The target was a HIRAN domain-containing protein from Glutamicibacter.

Target sequence: MSFFKTLADAIAKDVAKNKPSELPIPESDTMSSAVVGEEYYLTDRQIRNLKPGYLVASPEPKNKHDRNAVVLHDTTGRKIGYMYASLAKKYQPLLKKTGPIKVPMTKNGNVIKYQIATVAALKKYVAKL

Starting minibinder sequence: SMSREELEEDFKELTPEEFRDTLDNLGAIVSNPEAMASYSETQQEIIRRIVAAMRAYEARQAQ

A model of the two together, with the target as the first chain:
């Protein structure tokens, strides 16, 4: 068995508790926001060529610049950027309870947009856990 | 070993479903800072290198 297969198998048993959730929240209880900081991780060409898909929003409490940070990756683990700091302050405590969540991503020109449950909807969801 | 060529030989042996599932599983770990922090620094480097290699391999196959 190759080293790659051995590592992949070991990771598989961690996946269930780390897999990002697709929350059962209706679209009417979501809002649109923008990714920030993408220019530090993606070239202008990569940003232009990004196609609609999904992002994973995760708490990053050990971030050196903002202890409330919420980081955004694509589904293959490529870092795309961050949530606005003002929003991240509200979302990080909730995301610590839900774990990482998967959210729709689109583009508006070169602005990378995502659709996320509102703070109110997410609080209601977390209260039912 | 961890050479790109050796990794790509392993990738070729996967079905498309196995490749996708593996990349999704590794992506879920990499996209979660708390999950990544549970691994040693050496393991984290290896995981990131493998995921990057899988992404590059997939991109070449899609052309």
């Amino acid at each position: 068995m190759s080293f790659f297969k051995t590592l992949a198998d070991a990771i598989a048993k961690d996946v269930a508790k780390n897999k990002p959730s697709e929350l059962p929240i209706p679209e009417s209880d979501t809002m649109s926001s923008a990714v920030v900081g993408e220019e530090y991780y993606l070239t202008d060409r990569q940003i232009r060529n990004l196609k609609p898909g999904y992002l994973v929003a995760s708490p990053e409490p050990k971030n050196k610049h903002d202890r409330n940070a919420v980081v955004l990756h694509d589904t293959t683990g490529r870092k795309i950027g961050y949530m606005y700091a003002s929003l991240a302050k509200k979302y990080q405590p909730l995301l610590k309870k839900t774990g990482p969540i998967k959210v729709p991503m689109t583009k508006n020109g070169n602005v990378i947009k995502y659709q996320i449950a509102t703070v109110a909807a997410l609080k209601k969801y977390v209260a039912k856990l | 070993s961890m050479s790109r060529e050796e990794l790509e030989e392993d990738f070729k042996e996967l079905t498309p479903e196995e490749f996708r599932d593996t990349l999704d599983n590794l992506g879920a770990i990499v996209s979660n800072p708390e999950a990544m922090a549970s691994y040693s620094e050496t393991q984290q480097e290896i995981i990131r290198r493998i995921v990057a290699a899988m992404r590059a391999y997939e991109a070449r196959q899609a052309q």

However plausible they look, all structures and binding effects here were computed, not measured.

Binding-wise, the first design, Val30Ile, was predicted to be impaired. Both side chains, on helix 2, rested against target Gly77, and binder Arg55 even gained hydrogen bonds to that loop, so the contacts did not explain the loss. The starting binder remained the parent sequence.

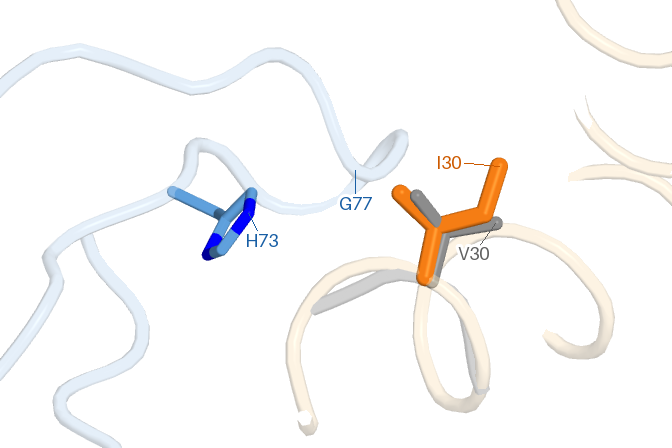
Val30Ile with target His73 and Gly77, showing the old side chain in gray, the new one in orange and target residues in blue. The close-ups each come from a single predicted structure, whose polar contacts are dashed; a bond that most other predictions lack is treated as absent in the text.

With the parent sequence as the baseline, Ala28Leu plus Ile50Thr lowered predicted affinity. Leu28, in helix 2, settled against target Pro20, and Thr50, in helix 4, touched target Leu7 as well as Phe4, but binder Asp10 lost its hydrogen bond to target Ser2. Placing polar threonine among hydrophobic neighbours may have been costly, although neither mutation was tested alone.

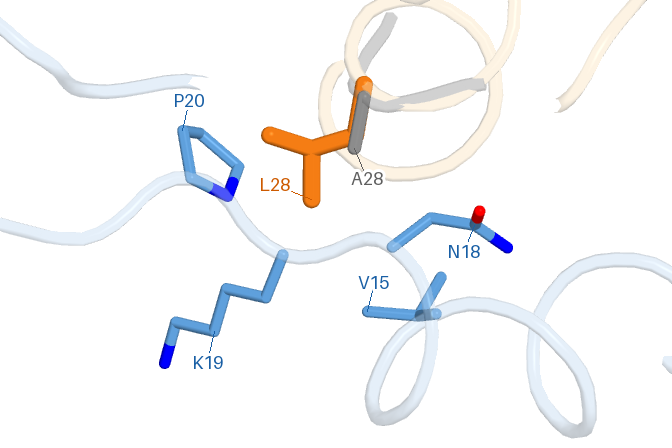
Ala28Leu with target Val15, Asn18, Lys19 and Pro20.

The Arg20Ile design was modelled as a worse binder than the parent sequence. Arg20, in helix 2, had only grazed target Thr76, and isoleucine made no lasting contact, so the interface offered little explanation.

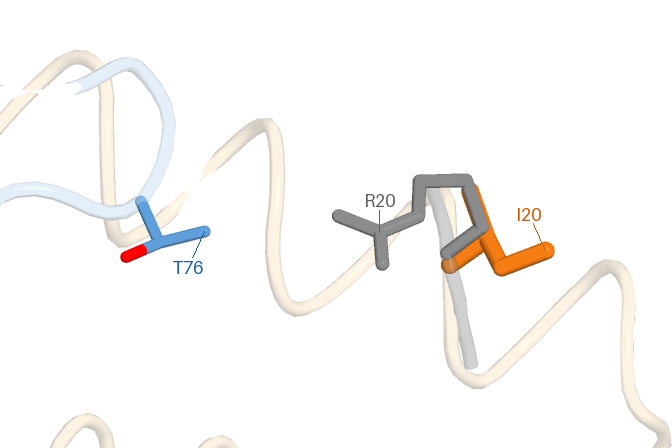
Arg20Ile with target Thr76.

When Asp24His and Arg55His were introduced, the predicted complex was tighter, and this design became the parent sequence. His24, in helix 2, settled against target Thr75, which aspartate had hardly reached. His55, in helix 4, kept arginine's packing and its hydrogen bond to the target Thr76 backbone, while adding hydrogen bonds to target Thr76 and Arg78. A mostly neutral histidine probably also relieved repulsion between the two arginines.

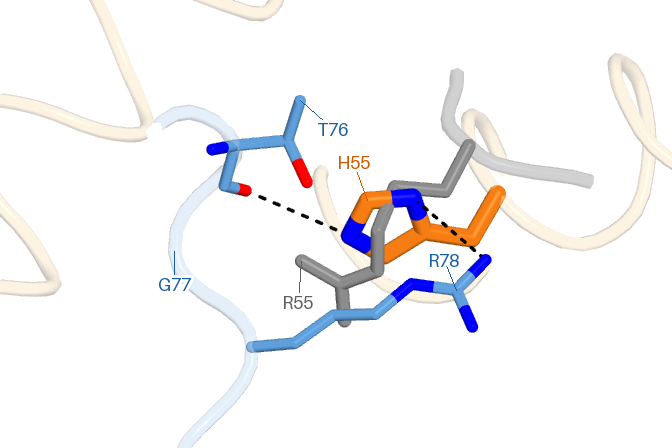
Arg55His with target Thr76, Gly77 and Arg78.

Binding-wise, the design with Ser31Leu and His55Trp was predicted to be severely impaired. Leu31, in helix 2, touched more of the target but lost serine's backbone hydrogen bond to target Ser58, and Trp55 lost the bonds to target Arg78 and the Thr76 backbone. Extra bulk apparently could not replace these polar contacts.

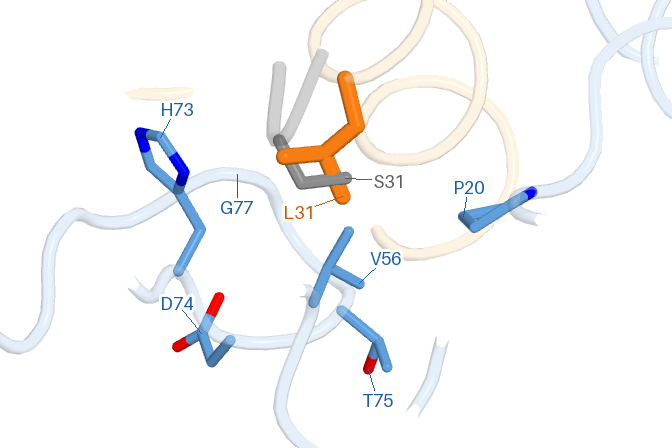
Ser31Leu with target Val56, His73, Thr75 and Gly77.

Relative to the parent sequence, Phe11Tyr sharply lowered predicted affinity. Phe11, in helix 1, had packed against target Phe4, whereas the variant could not be placed reliably on the target. The added hydroxyl may have been hard to accommodate in a hydrophobic cluster.

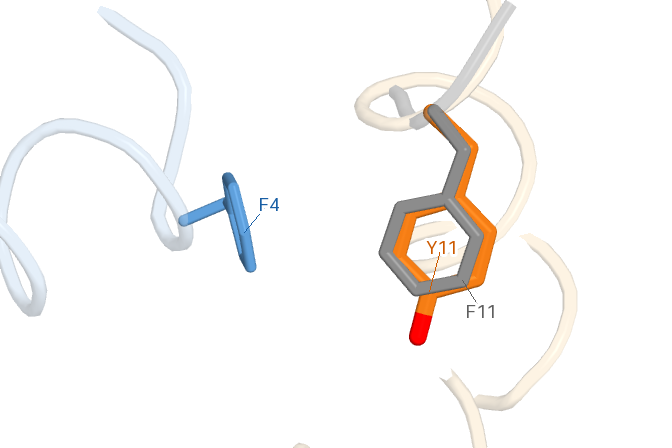
Phe11Tyr with target Phe4.

The design with Leu7Met and Val30Ala was computed to be a far worse binder than the parent sequence. Binder Leu7, in helix 1, had met target Phe4, and Val30 had met target Gly77, but no dependable binding arrangement emerged after mutation. Either the more flexible methionine or the smaller alanine could have loosened the fit.

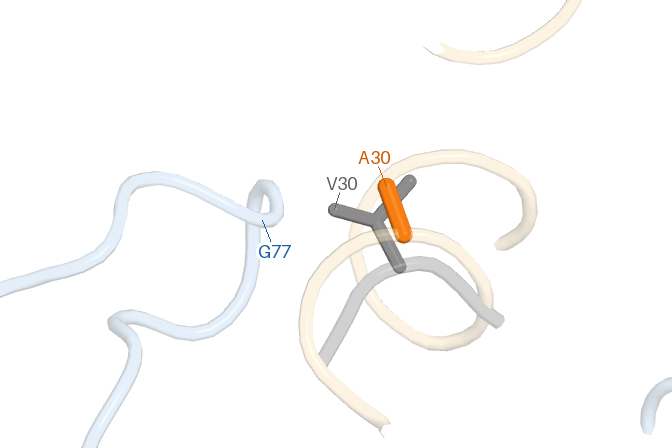
Val30Ala with target Gly77, overlaid on the parent's pose.

When Leu26Phe was introduced, the modelled complex was much tighter, and the mutation joined His24 and His55 in the parent sequence. Leu26, in helix 2, had packed only against target Ile11, whereas phenylalanine spanned target Phe4, Leu7, Ala8 and Ile11. Nearby, binder Asn25, Ala28 and Ile29 gained contacts with target Ala12, Val15 and Asp14, respectively. The large ring probably covered the hydrophobic face of the target helix more completely and helped seat helix 2 along it.

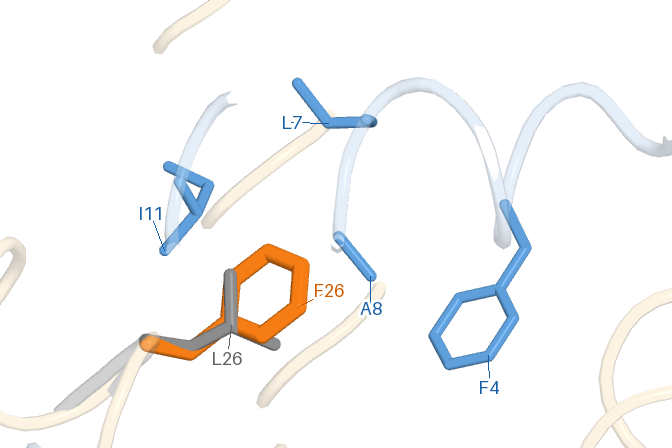
Leu26Phe with target Phe4, Leu7, Ala8 and Ile11.

Binding-wise, the design with Ser31Asp and His55Arg was predicted to be greatly impaired. Ser31 had fitted against target Val56 and His73, and His55 had hydrogen-bonded to target Arg78. The variant's placement was too uncertain to read contacts from, but a charge in serine's snug site and renewed repulsion from Arg78 were both plausible costs.

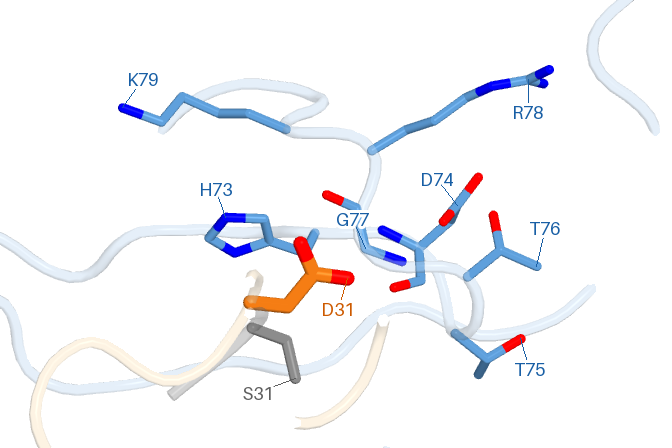
Ser31Asp with target His73 through Lys79, overlaid on the parent's pose.

Against the parent sequence, Val51His plus His55Ile strongly lowered computed affinity. Position 51 in helix 4, previously marginal, now hydrogen-bonded to the target Thr76 backbone and touched target Gly77. Ile55, however, only brushed target Thr76 and Arg78, and the new bond seemingly did not make up for those lost with His55.

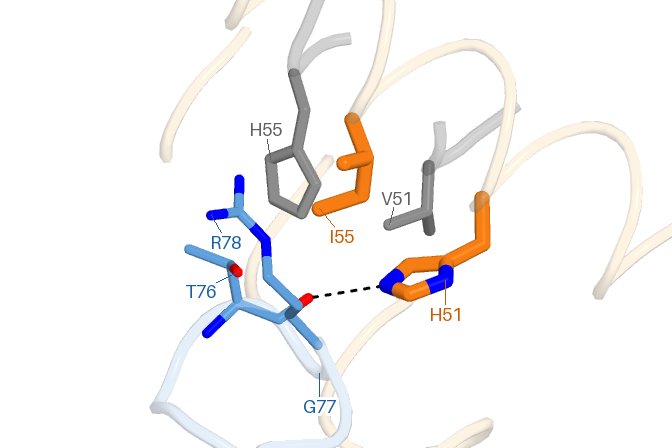
Val51His and His55Ile with target Thr76, Gly77 and Arg78.

The design with Asp10Leu and Val30Ala was predicted to be a much worse binder than the parent sequence. Asp10, in helix 1, had hydrogen-bonded to target Ser2 and leaned on target Phe4, while Val30 had covered target Gly77. No trustworthy complex was obtained for the variant. Leucine's inability to form that side-chain bond may have mattered, but both designs containing Val30Ala had ended this way, so the smaller alanine was also suspect.

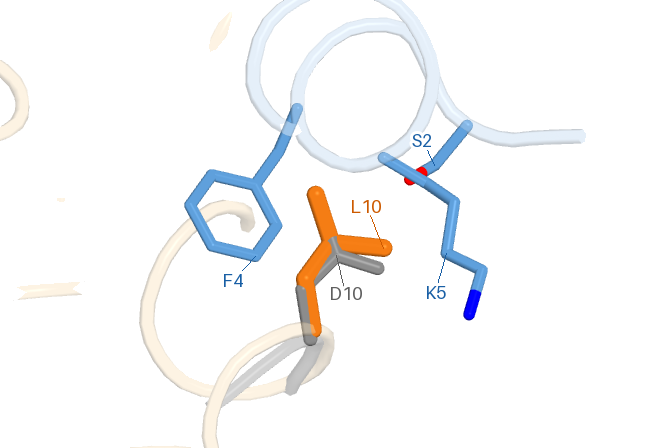
Asp10Leu with target Ser2, Phe4 and Lys5, overlaid on the parent's pose.

When Ala35Gln and Met54His were introduced, the predicted complex was far weaker. Position 35, in helix 3, traded target Asn18 for Asp14, while His54, in helix 4, lost methionine's contact with target Phe4. Binder Met2, Leu7 and Asp10 also lost contacts near the target's N-terminus, suggesting that polar histidine had disturbed the cluster around Phe4, though its effect was not isolated.

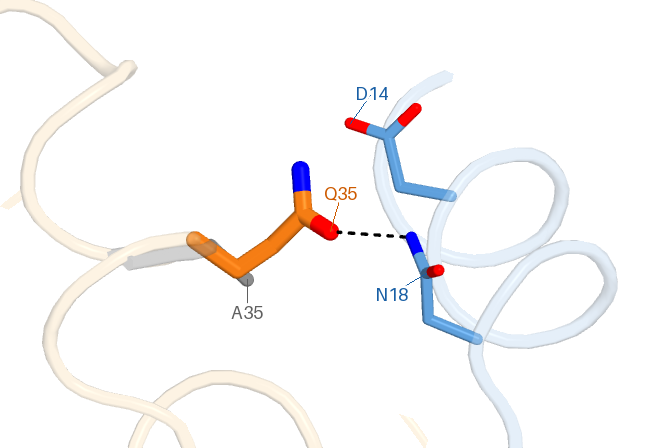
Ala35Gln with target Asp14 and Asn18.

Binding-wise, the design with Ser31Gln and Ala35Val was modelled as badly impaired. Both positions kept their contacts, Gln31 with target Val56, Ser58 and His73, and Val35 with target Asn18. Elsewhere, binder Asn32 lost its hydrogen bond to the target Asn18 backbone, and binder Tyr39 came away from target Ile11. The larger side chains may have displaced their neighbours, though the contacts only partly explained so large a loss.

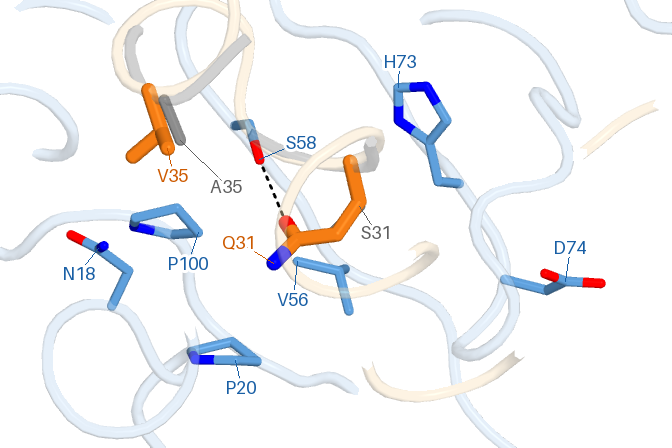
Ser31Gln and Ala35Val with target Asn18, Val56, Ser58 and His73.

With the parent sequence as the baseline, Leu23Ser plus Tyr39Glu greatly lowered expected affinity. Ser23, in helix 2, scarcely reached target Thr76, where leucine had rested. Tyr39, in a loop, had packed against target Ile11 and hydrogen-bonded to target Asp14. Glutamate did neither and brought a negative charge close to Asp14, probably turning an attraction into a repulsion.

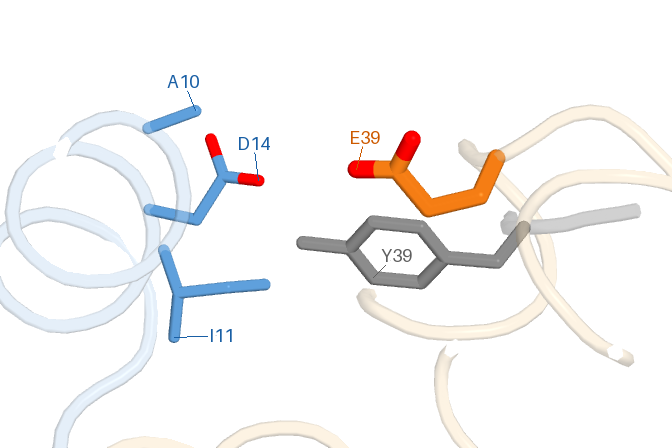
Tyr39Glu with target Ala10, Ile11 and Asp14.

The design with Phe26Gln and Ala28Arg was computed to bind far worse than the parent sequence. Phe26 had covered the hydrophobic face of the target helix, with Ala28 beside target Val15, whereas the variant's position on the target could not be established. Exchanging the ring for a polar amide was a likely cost, and the long, charged arginine may have added to it.

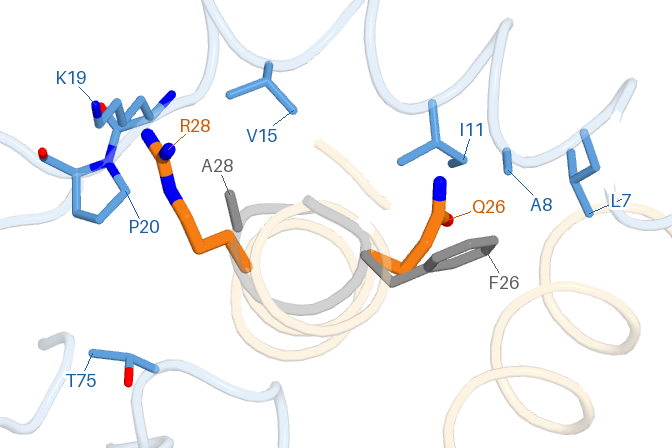
Phe26Gln and Ala28Arg with target Leu7, Ala8, Ile11, Val15 and Lys19, overlaid on the parent's pose.

When Leu14His and Ser31His were introduced, the modelled complex was much weaker. His14, in a loop, still touched target Phe4, and His31 kept serine's contacts while adding target Pro20. However, binder Thr22 lost target Phe4, binder Pro33 lost target Glu60, and binder Asn32 lost its bond to the target Asn18 backbone. Polarity beside Phe4 or crowding at position 31 could have been responsible.

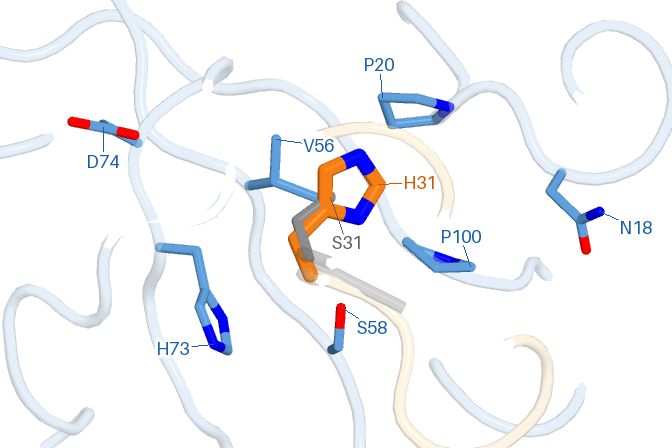
Ser31His with target Asn18, Pro20, Val56, Ser58 and His73.

Binding-wise, the design with Asn25Asp and Val30Thr was predicted to be heavily impaired. Asp25, in helix 2, kept asparagine's contacts with target Ala12 and Val15, and Thr30 exchanged packing against target Gly77 for a backbone hydrogen bond to target His73. Binder Asn32 and His55 lost their bonds to the target backbone. A charge beside nonpolar residues and a more polar position 30 may each have contributed.

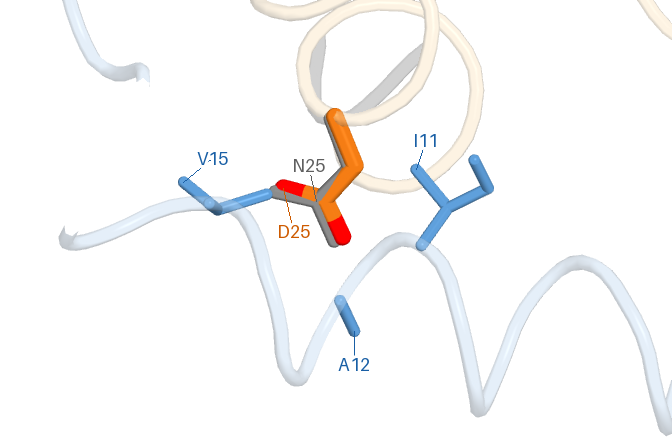
Asn25Asp with target Ile11, Ala12 and Val15.

Compared with the parent sequence, His55Arg lowered predicted affinity. Arginine kept the hydrogen bonds to target Thr76, but lost the one to target Arg78 and placed a positive charge beside it. Binder Asn25, Ala28 and Asn32 also lost contacts along the target helix. This single reversal isolated the benefit of His55 and was consistent with repulsion between the arginines.

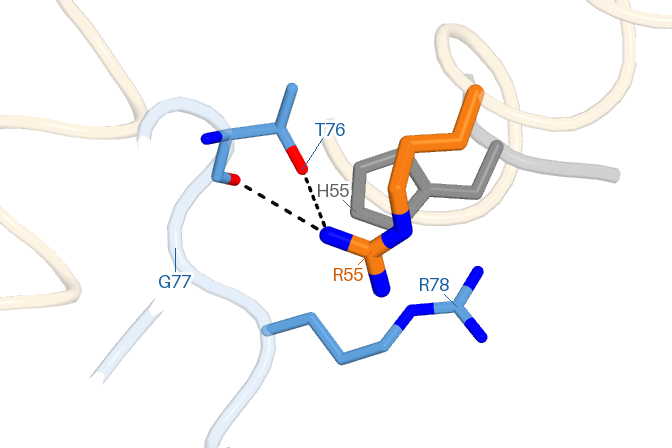
His55Arg with target Thr76, Gly77 and Arg78.

The best design overall carried Asp24His, Leu26Phe and Arg55His, and was predicted to bind far better than the starting minibinder.

Final sequence: SMSREELEEDFKELTPEEFRDTLHNFGAIVSNPEAMASYSETQQEIIRRIVAAMHAYEARQAQ

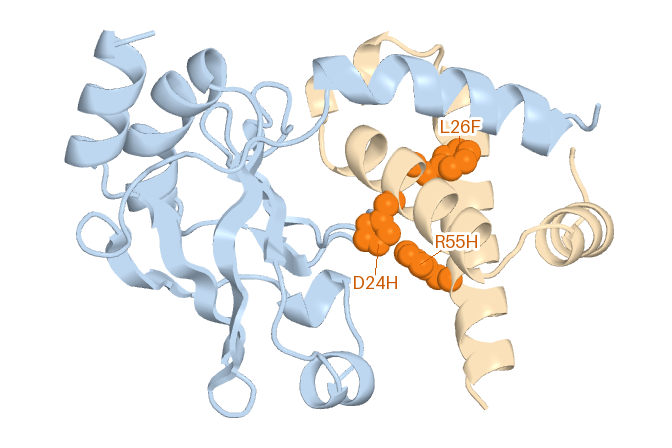
The final complex, with the target in pale blue, the binder in pale orange and the side chains from Asp24His, Leu26Phe and Arg55His as orange spheres.

Above all, the predictions favored hydrophobic coverage of the target's N-terminal helix. An aromatic ring at binder position 26 spanned target Phe4, Leu7, Ala8 and Ile11, while binder Leu7, Phe11, Leu14, Ile50 and Met54 surrounded target Phe4. At the target loop from Thr75 to Arg78, they favored a hydrogen-bonding histidine at binder position 55 and valine at 30, with the separate contribution of His24 left unknown. The best design also kept a small serine at 31 against the target strands, and hydrogen bonds from binder Asp10, Asn32 and Tyr39 to target Ser2, Asn18 and Asp14, respectively.

The predictions argued against added polarity around target Phe4, larger side chains at binder position 31, a positive charge near target Arg78 and a negative one near target Asp14. Of these cautions, those on position 31 and Asp14 were the least certain, since they came only from designs with paired mutations.